Reading an antibody interface with a BolA family regulator

An arginine on a helix of the target, a BolA family transcriptional regulator, places a positive charge among hydrophobic side chains, with a short loop nearby. The binder facing this site is an antibody Fv.

Target sequence: MSSAPNPRVALIQAALQGLAPVSLDVVDESHKHAGHEGARDGRGHFAVDIVSEVFAGLAPLARHRRVFAAVGSLMQTDIHALSIKARTPAEAGL

Starting design: VH: QVQLVQSGAEVKKPGASVKVSCKASGYTFTLYYLHWVRQAPGQGLEWMGYIFAGASEIKYNEKFKGKATMTSDTSASTAYMELSSLRSDDTAVYYCARDAEENVALAYWGQGTTVTVSS VL: DIVMTQSPSTLSASVGDRVTITCKASQSINFHLAWYQQKPGKAPKLLISDATSLQSGVPSRFSGSGSGTEFTLTISSLQPDDFATYFCQQYYDDPFTFGQGTKLEIK

Folding the sequences together gives this model.
């Protein structure tokens, strides 16, 4: 069986390539929040686990800002909330 | 040029509430964290929390949960902080501040808003 | 919460002196530390970010050093304009706590 990829996950994955990730996992968690945020405005909730050298030397809040900047306008069109785990390759054991 | 202009001084009675505004200009409001910091008379600085309007993200220092409510109006490039159930120990100068471009140190500060709570 | 402890609380010095202010974190904060200067009645001003990075427009007599749990702000040759209170702040983990401040008095 083949299902179409979640188009919002694909958009987020494409946007995050600008951070040169060595590992990237994007999970749509909208169904866990559909009765509140996602159902109201149609935007989803996503979890991002991203590993990239661009985070080296950045405090956690600065890493989150880099991720928010990379997803850009998706925060207005497709993303209601974004949970972020951002590590360097060294921090991830790579 | 980045500017943060805060609303004027307030004198309030215990039990009242107050809403401090911080109007930003010279940058894209939704791309930076805006923090609130308080300073009681003769005391140091206390971080109260931040708002990131671009992601509708708000974080409070646990000490101020229930006391402070942070909001923003993106169309007006303005952040607000409301303090409820005011007590005399809420007397302080309240600053808004924006983080730096490349880190989250507080590079730009409003002029401060003095809130005085007296019976 | 990460506690930031500054020493000394008050420091008196003469113009031309080398002045050192220390900031100790209750746990490692890597280098995610800022130094601020505040003059009476004014908002704080960022001097140094990431422990050692001097902000644009800040005189080169200011420098920062340290990592982990111990940090210093140094003024190599004190000027009259440097009379102020100095604060460190960590931004490694929320809440983003400040040190209690060091008041620098010029003799």
């Amino acid at each position: 069986m083949s299902s179409a990829p979640n188009p919002r996950v694909a958009l987020i994955q494409a946007a995050l390539q600008g951070l040169a990730p060595v590992s990237l996992d994007v999970v749509d968690e909208s169904h866990k929040h559909a009765g509140h945020e996602g159902a109201r405005d149609g935007r989803g909730h996503f979890a991002v686990d991203i590993v990239s050298e661009v985070f080296a030397g950045l405090a956690p809040l600065a890493r989150h800002r880099r991720v928010f900047a990379a997803v850009g306008s998706l925060m207005q069109t497709d993303i209601h909330a974004l949970s972020i785990k951002a590590r360097t390759p060294a921090e991830a054991g790579l | 040029q980045v500017q943060l202009v805060q609303s004027g001084a307030e004198v309030k009675k215990p039990g009242a509430s107050v809403k401090v505004s911080c109007k930003a200009s010279g940058y894209t409001f939704t791309l930076y964290y805006l923090h609130w910091v308080r300073q009681a008379p003769g005391q140091g600085l206390e971080w109260m929390g931040y708002i990131f309007a671009g992601a509708s993200e708000i974080k409070y220092n646990e000490k101020f949960k229930g006391k402070a409510t942070m909001t923003s109006d993106t169309s007006a490039s303005t952040a607000y902080m409301e303090l409820s159930s005011l007590r005399s120990d809420d007397t302080a100068v309240y600053y808004c501040a924006r983080d730096a471009e490349e880190n989250v140190a507080l590079a730009y500060w409003g002029q401060g808003t003095t809130v005085t709570v007296s019976s | 919460d990460i506690v930031m402890t500054q020493s000394p609380s008050t420091l008196s010095a003469s113009v031309g002196d080398r002045v050192t202010i220390t900031c100790k974190a209750s746990q490692s904060i890597n280098f995610h530390l800022a130094w601020y200067q505040q003059k009476p009645g004014k908002a704080p001003k960022l001097l140094i970010s990431d422990a050692t990075s001097l902000q644009s427009g800040v005189p080169s007599r200011f420098s920062g050093s340290g990592s982990g749990t111990e940090f210093t702000l140094t003024i190599s040759s004190l000027q009259p304009d440097d009379f102020a209170t100095y604060f460190c702040q960590q931004y490694y983990d929320d809440p983003f706590t400040f040190g209690q401040g060091t008041k620098l008095e010029i003799k």

Every structure and outcome here is computed, and none rests on a binding measurement. Numbering runs sequentially along each chain, without an antibody scheme.

At the start, heavy-chain Asp99 forms a salt bridge with target Arg65. Aromatic residues from both antibody chains surround target Leu61, the second heavy-chain binding loop covers target Phe68, and the light chain meets the target loop from Gly57 to Ala59.

What happens in a trial of heavy-chain Leu31→Tyr/Tyr33→His with light-chain Tyr91→Phe? The leucine grazes target Arg65, while the tyrosines rest on target Leu61 and Ala59, respectively.

Prediction: The variant is predicted to bind worse than the start. No reliable pose emerges, and no single mutation can be blamed.

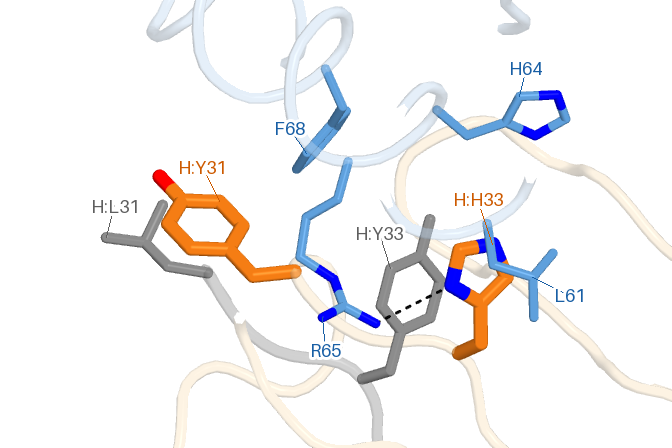
Heavy-chain Leu31→Tyr/Tyr33→His is shown near target Leu61, His64, Arg65 and Phe68, with old side chains gray, new ones orange and target residues blue. Here and below, any dashes link polar atoms that lie close in one sampled model; the discussion ignores those that don't recur across predictions.

What does heavy-chain Gly54→Leu do? The glycine only brushes target Met75 and Gln76.

Prediction: This design is predicted to bind better and becomes the best design so far. Leu54 lies against target Phe68 and Met75, probably covering hydrophobic surface that glycine cannot reach. Heavy-chain Phe52 also gains contact with target Arg65, while heavy-chain Glu57 leaves Phe68.

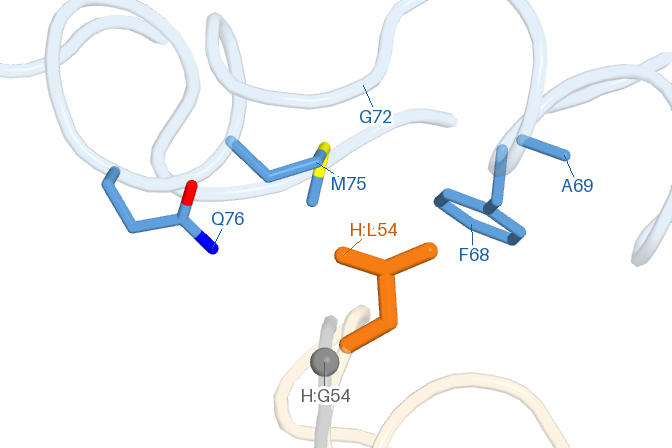
Heavy-chain Gly54→Leu is shown with target Phe68, Met75 and Gln76.

How does light-chain His32→Tyr fare? The histidine sits against target Leu58 and Ala59.

Prediction: Modelled binding is worse, so histidine stays. Tyrosine keeps those contacts and adds a hydrogen bond to the Leu58 backbone, which leaves the decline unexplained.

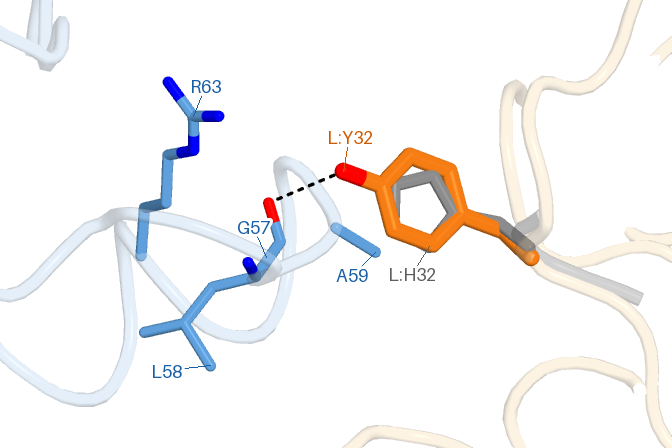
Light-chain His32→Tyr appears beside target Gly57, Leu58, Ala59 and Arg63.

What follows from light-chain Tyr91→Arg, where the ring rests on target Ala59?

Prediction: The variant is predicted to bind far worse and is set aside. The arginine only skims target Ala59 and Leu61. Despite new contacts elsewhere, target Arg65 loses its bonds to heavy-chain Asp99 and Ala100, and heavy-chain Tyr33 loses a hydrogen bond to Leu61. A charge beside this nonpolar patch may unsettle the wider interface.

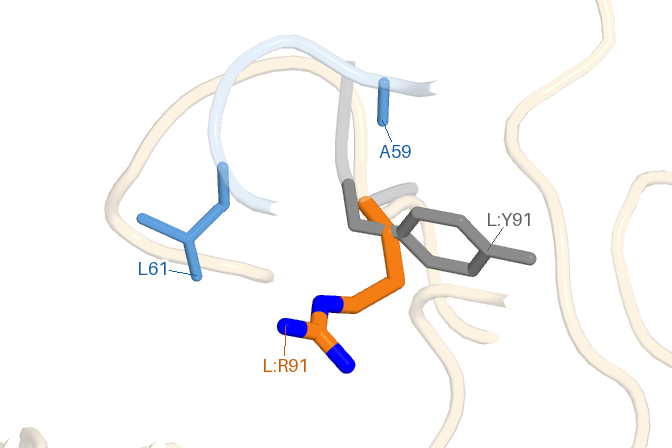
Light-chain Tyr91→Arg is drawn with target Ala59 and Leu61.

What about heavy-chain Phe52→Met/Ala100→Gly with light-chain His32→Asn? Phe52 touches target Arg65 and Phe68, the Ala100 backbone hydrogen-bonds to Arg65, and His32 meets target Leu58 and Ala59.

Prediction: Far worse binding is expected, and none of these mutations is kept. Without a dependable pose, the contacts offer no explanation.

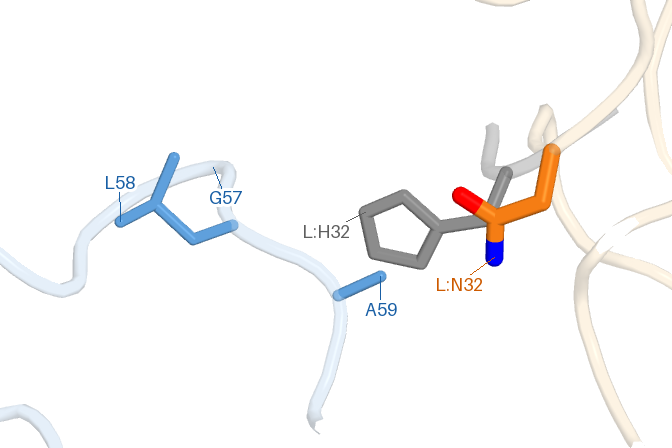
Light-chain His32→Asn is shown with target Gly57, Leu58 and Ala59.

Heavy-chain Asn103 hydrogen-bonds to target Arg65 through its backbone. What does Asn103→Ile do?

Prediction: It is predicted to bind far worse, so asparagine remains. Isoleucine makes no lasting target contact, and Arg65 trades a backbone bond from heavy-chain Ala100 for one from heavy-chain Leu31. The branched side chain may distort the loop that holds the arginine.

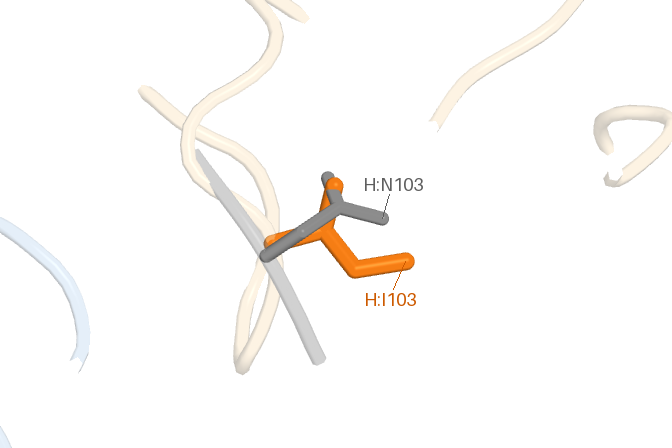
Heavy-chain Asn103→Ile is shown with no target residue near enough to draw.

Heavy-chain Glu101 also offers its backbone to target Arg65. How does Glu101→Asp compare?

Prediction: Computed binding is better, and Asp101 joins Leu54 in the best design so far. The backbone bond persists, so the contacts do not explain the gain. The shorter side chain might suit the loop's shape.

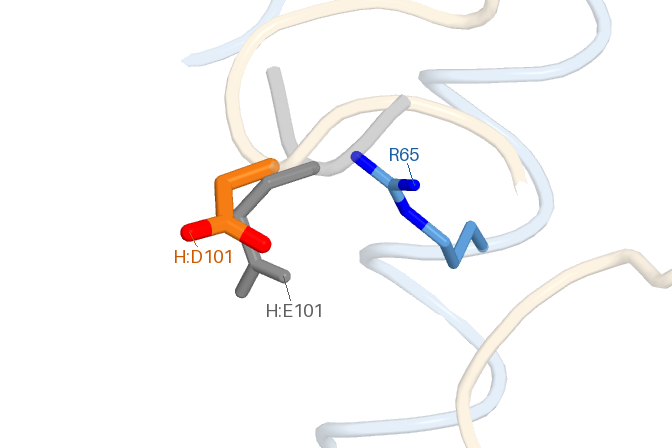
Heavy-chain Glu101→Asp appears with target Arg65.

What does light-chain His32→Tyr do on this updated design? The histidine still lies against target Leu58 and Ala59.

Prediction: Again the variant is predicted to bind worse and is dropped. Tyrosine touches target Gly57, Leu58 and Ala59 and hydrogen-bonds to the Leu58 backbone. Added contact evidently need not mean a better fit.

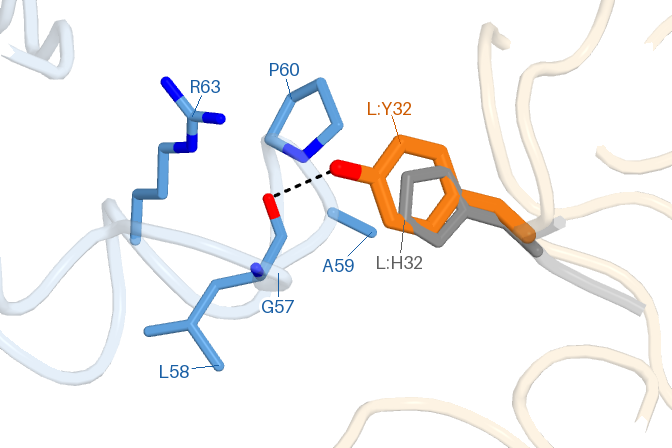
Light-chain His32→Tyr is drawn with target Gly57 through Pro60 and Arg63.

On the other chain, what comes of heavy-chain Tyr32→Trp? The tyrosine leans on target Arg65.

Prediction: Binding is modelled as far worse, and tyrosine stays. Tryptophan still touches Arg65, so the contacts give no clear cause, although its larger ring may be hard to accommodate.

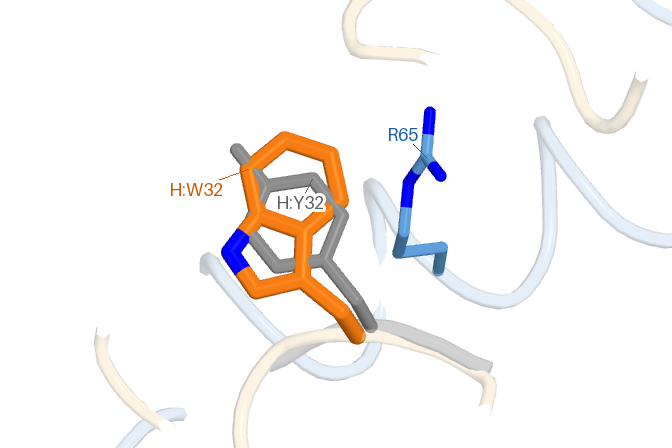
Heavy-chain Tyr32→Trp is shown beside target Arg65.

How does light-chain Phe31→Lys/Tyr92→Asp/Asp94→Leu fare? Phe31 rests on target Gly57, Tyr92 grazes target Pro60, and Asp94 has no consistent target contact.

Prediction: The combination is predicted to bind better, and all three mutations carry forward. Lys31 and Asp92 keep their predecessors' contacts, while Leu94 reaches target Leu61. Heavy-chain Tyr33 and Phe52 now touch target His64, and Tyr33 hydrogen-bonds to the target Arg65 backbone. Fuller burial of Leu61 is a plausible contributor, but this trial isolates no mutation.

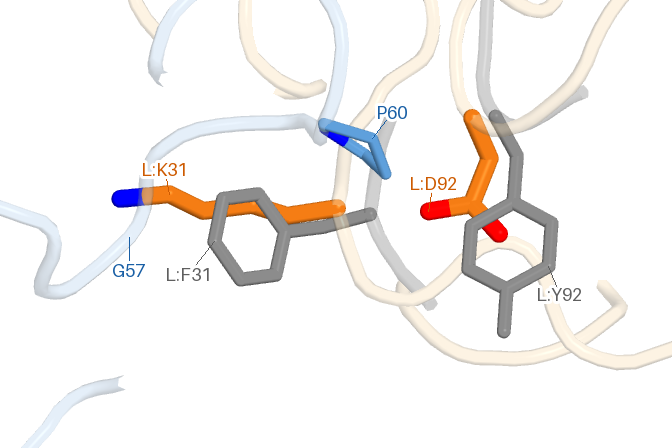
Light-chain Phe31→Lys/Tyr92→Asp appears with target Gly57 and Pro60.

What happens with heavy-chain Leu54→Ala/Asp99→Glu and light-chain His32→Asn? Leu54 covers target Phe68 and Met75, and Asp99 pairs with target Arg65. His32 now hydrogen-bonds to the target backbone at Gly57 and Ala59.

Prediction: This variant is predicted to bind far worse and is discarded. Its pose is too uncertain to interpret. Lost hydrophobic cover or shifted polar groups could matter, but their effects cannot be separated.

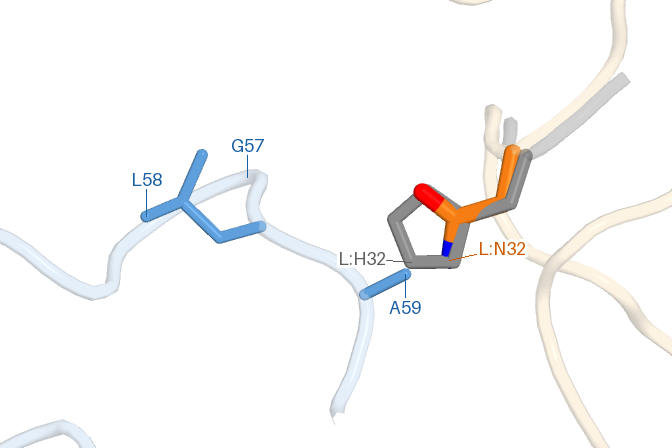
Light-chain His32→Asn is drawn beside target Gly57, Leu58 and Ala59.

Heavy-chain Glu57 now hydrogen-bonds to target His64. What is the effect of Glu57→Leu?

Prediction: Expected binding is about the same, and glutamate is retained. Leucine settles against target Phe68, while heavy-chain Tyr33 and Phe52 leave His64 and Tyr33 loses its bond to target Arg65. Gains and losses may cancel.

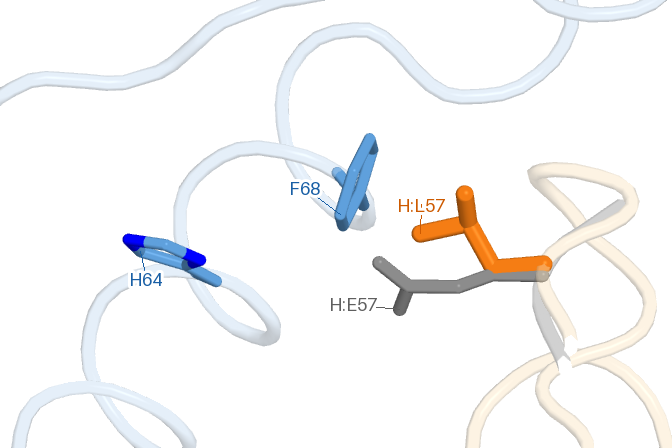
Heavy-chain Glu57→Leu is shown with target His64 and Phe68.

What does heavy-chain Tyr32→Glu do, replacing the ring against target Arg65 with an acid?

Prediction: The design is predicted to bind worse, so tyrosine remains. Glutamate forms a salt bridge with Arg65, but heavy-chain Tyr33 loses target His64 and light-chain Leu94 loses target Leu61. Together with the tryptophan trial, this suggests that a moderately sized ring suits the position.

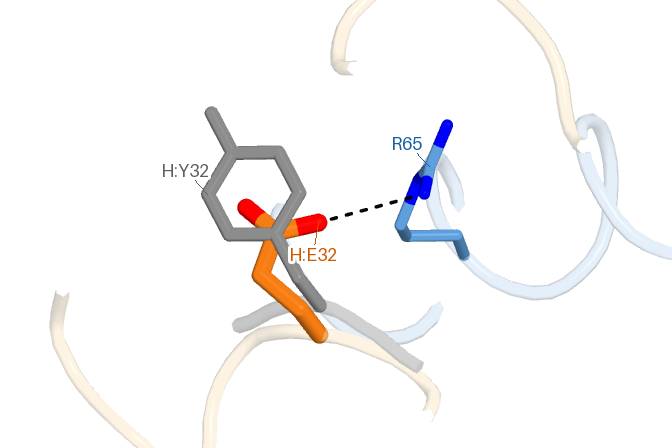
Heavy-chain Tyr32→Glu appears beside target Arg65.

How does heavy-chain Glu57→Ile fare, given the glutamate's hydrogen bond to target His64?

Prediction: Modelled binding is essentially unchanged, and Glu57 stays. Isoleucine meets target Phe68, and the heavy-chain Leu54 backbone bonds to target Gln76. Aromatic packing on His64 is lost, as is the contact of light-chain Leu94 with target Leu61, so this looks like another even trade.

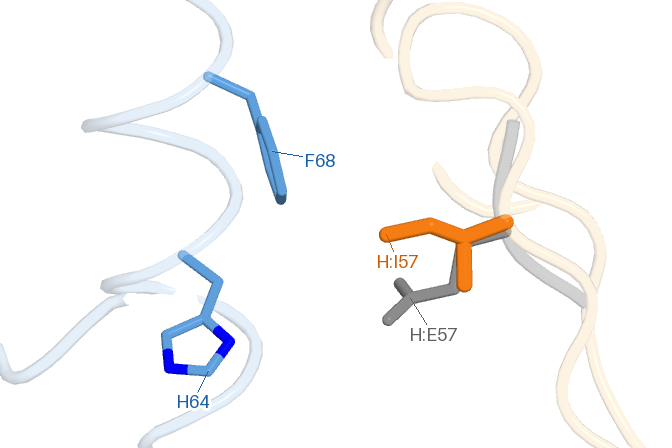
Heavy-chain Glu57→Ile is drawn with target His64 and Phe68.

What about light-chain Asp93→Ser, at a position without stable target contact?

Prediction: It is predicted to bind about as well, and aspartate is kept. Serine does not engage the target either, which probably explains the indifference.

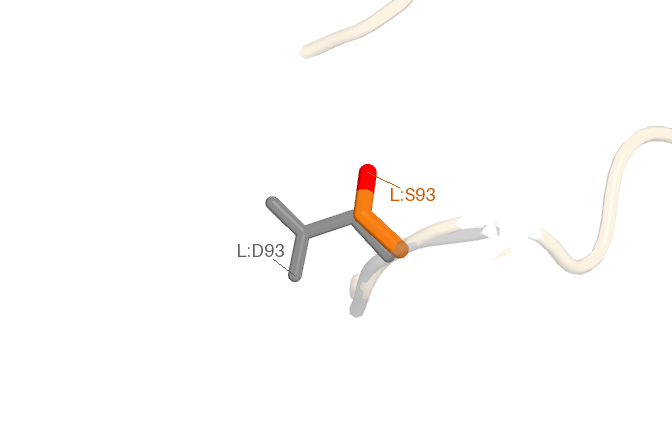
Light-chain Asp93→Ser is shown with no target residue close enough to include.

The overall best design carries heavy-chain Gly54→Leu/Glu101→Asp and light-chain Phe31→Lys/Tyr92→Asp/Asp94→Leu. It is predicted to bind far better than the start, with a confidently modelled interface.

Final design: VH: QVQLVQSGAEVKKPGASVKVSCKASGYTFTLYYLHWVRQAPGQGLEWMGYIFALASEIKYNEKFKGKATMTSDTSASTAYMELSSLRSDDTAVYYCARDADENVALAYWGQGTTVTVSS VL: DIVMTQSPSTLSASVGDRVTITCKASQSINKHLAWYQQKPGKAPKLLISDATSLQSGVPSRFSGSGSGTEFTLTISSLQPDDFATYFCQQYDDLPFTFGQGTKLEIK

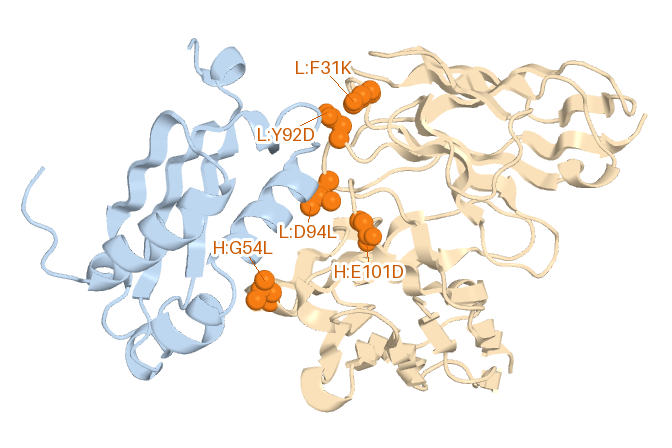
The whole final complex shows the target in pale blue and the binder in pale orange, with side chains that differ from the start as orange spheres.

What does this target want from a binder? Around target Arg65, the predictions favor a heavy-chain cradle: the acid of Asp99, the rings of Tyr32, Tyr33 and Phe52, and backbone hydrogen bonds from a loop carrying Ala100, Asp101 and Asn103. They favor hydrophobic cover for target Phe68 and Met75 from heavy-chain Leu54. In the favored design, target Leu61 is enclosed by heavy-chain Tyr33, Tyr50 and Val104 and light-chain Leu94 and Phe96, while light-chain His32 and Tyr91 hold the target loop around Ala59.

Heavy-chain position 57 tolerates leucine or isoleucine, and light-chain position 93 tolerates serine. The predictions argue against tryptophan or glutamate at heavy-chain 32, isoleucine at heavy-chain 103, tyrosine at light-chain 32 and arginine at light-chain 91, even where the change brings a new hydrogen bond or salt bridge.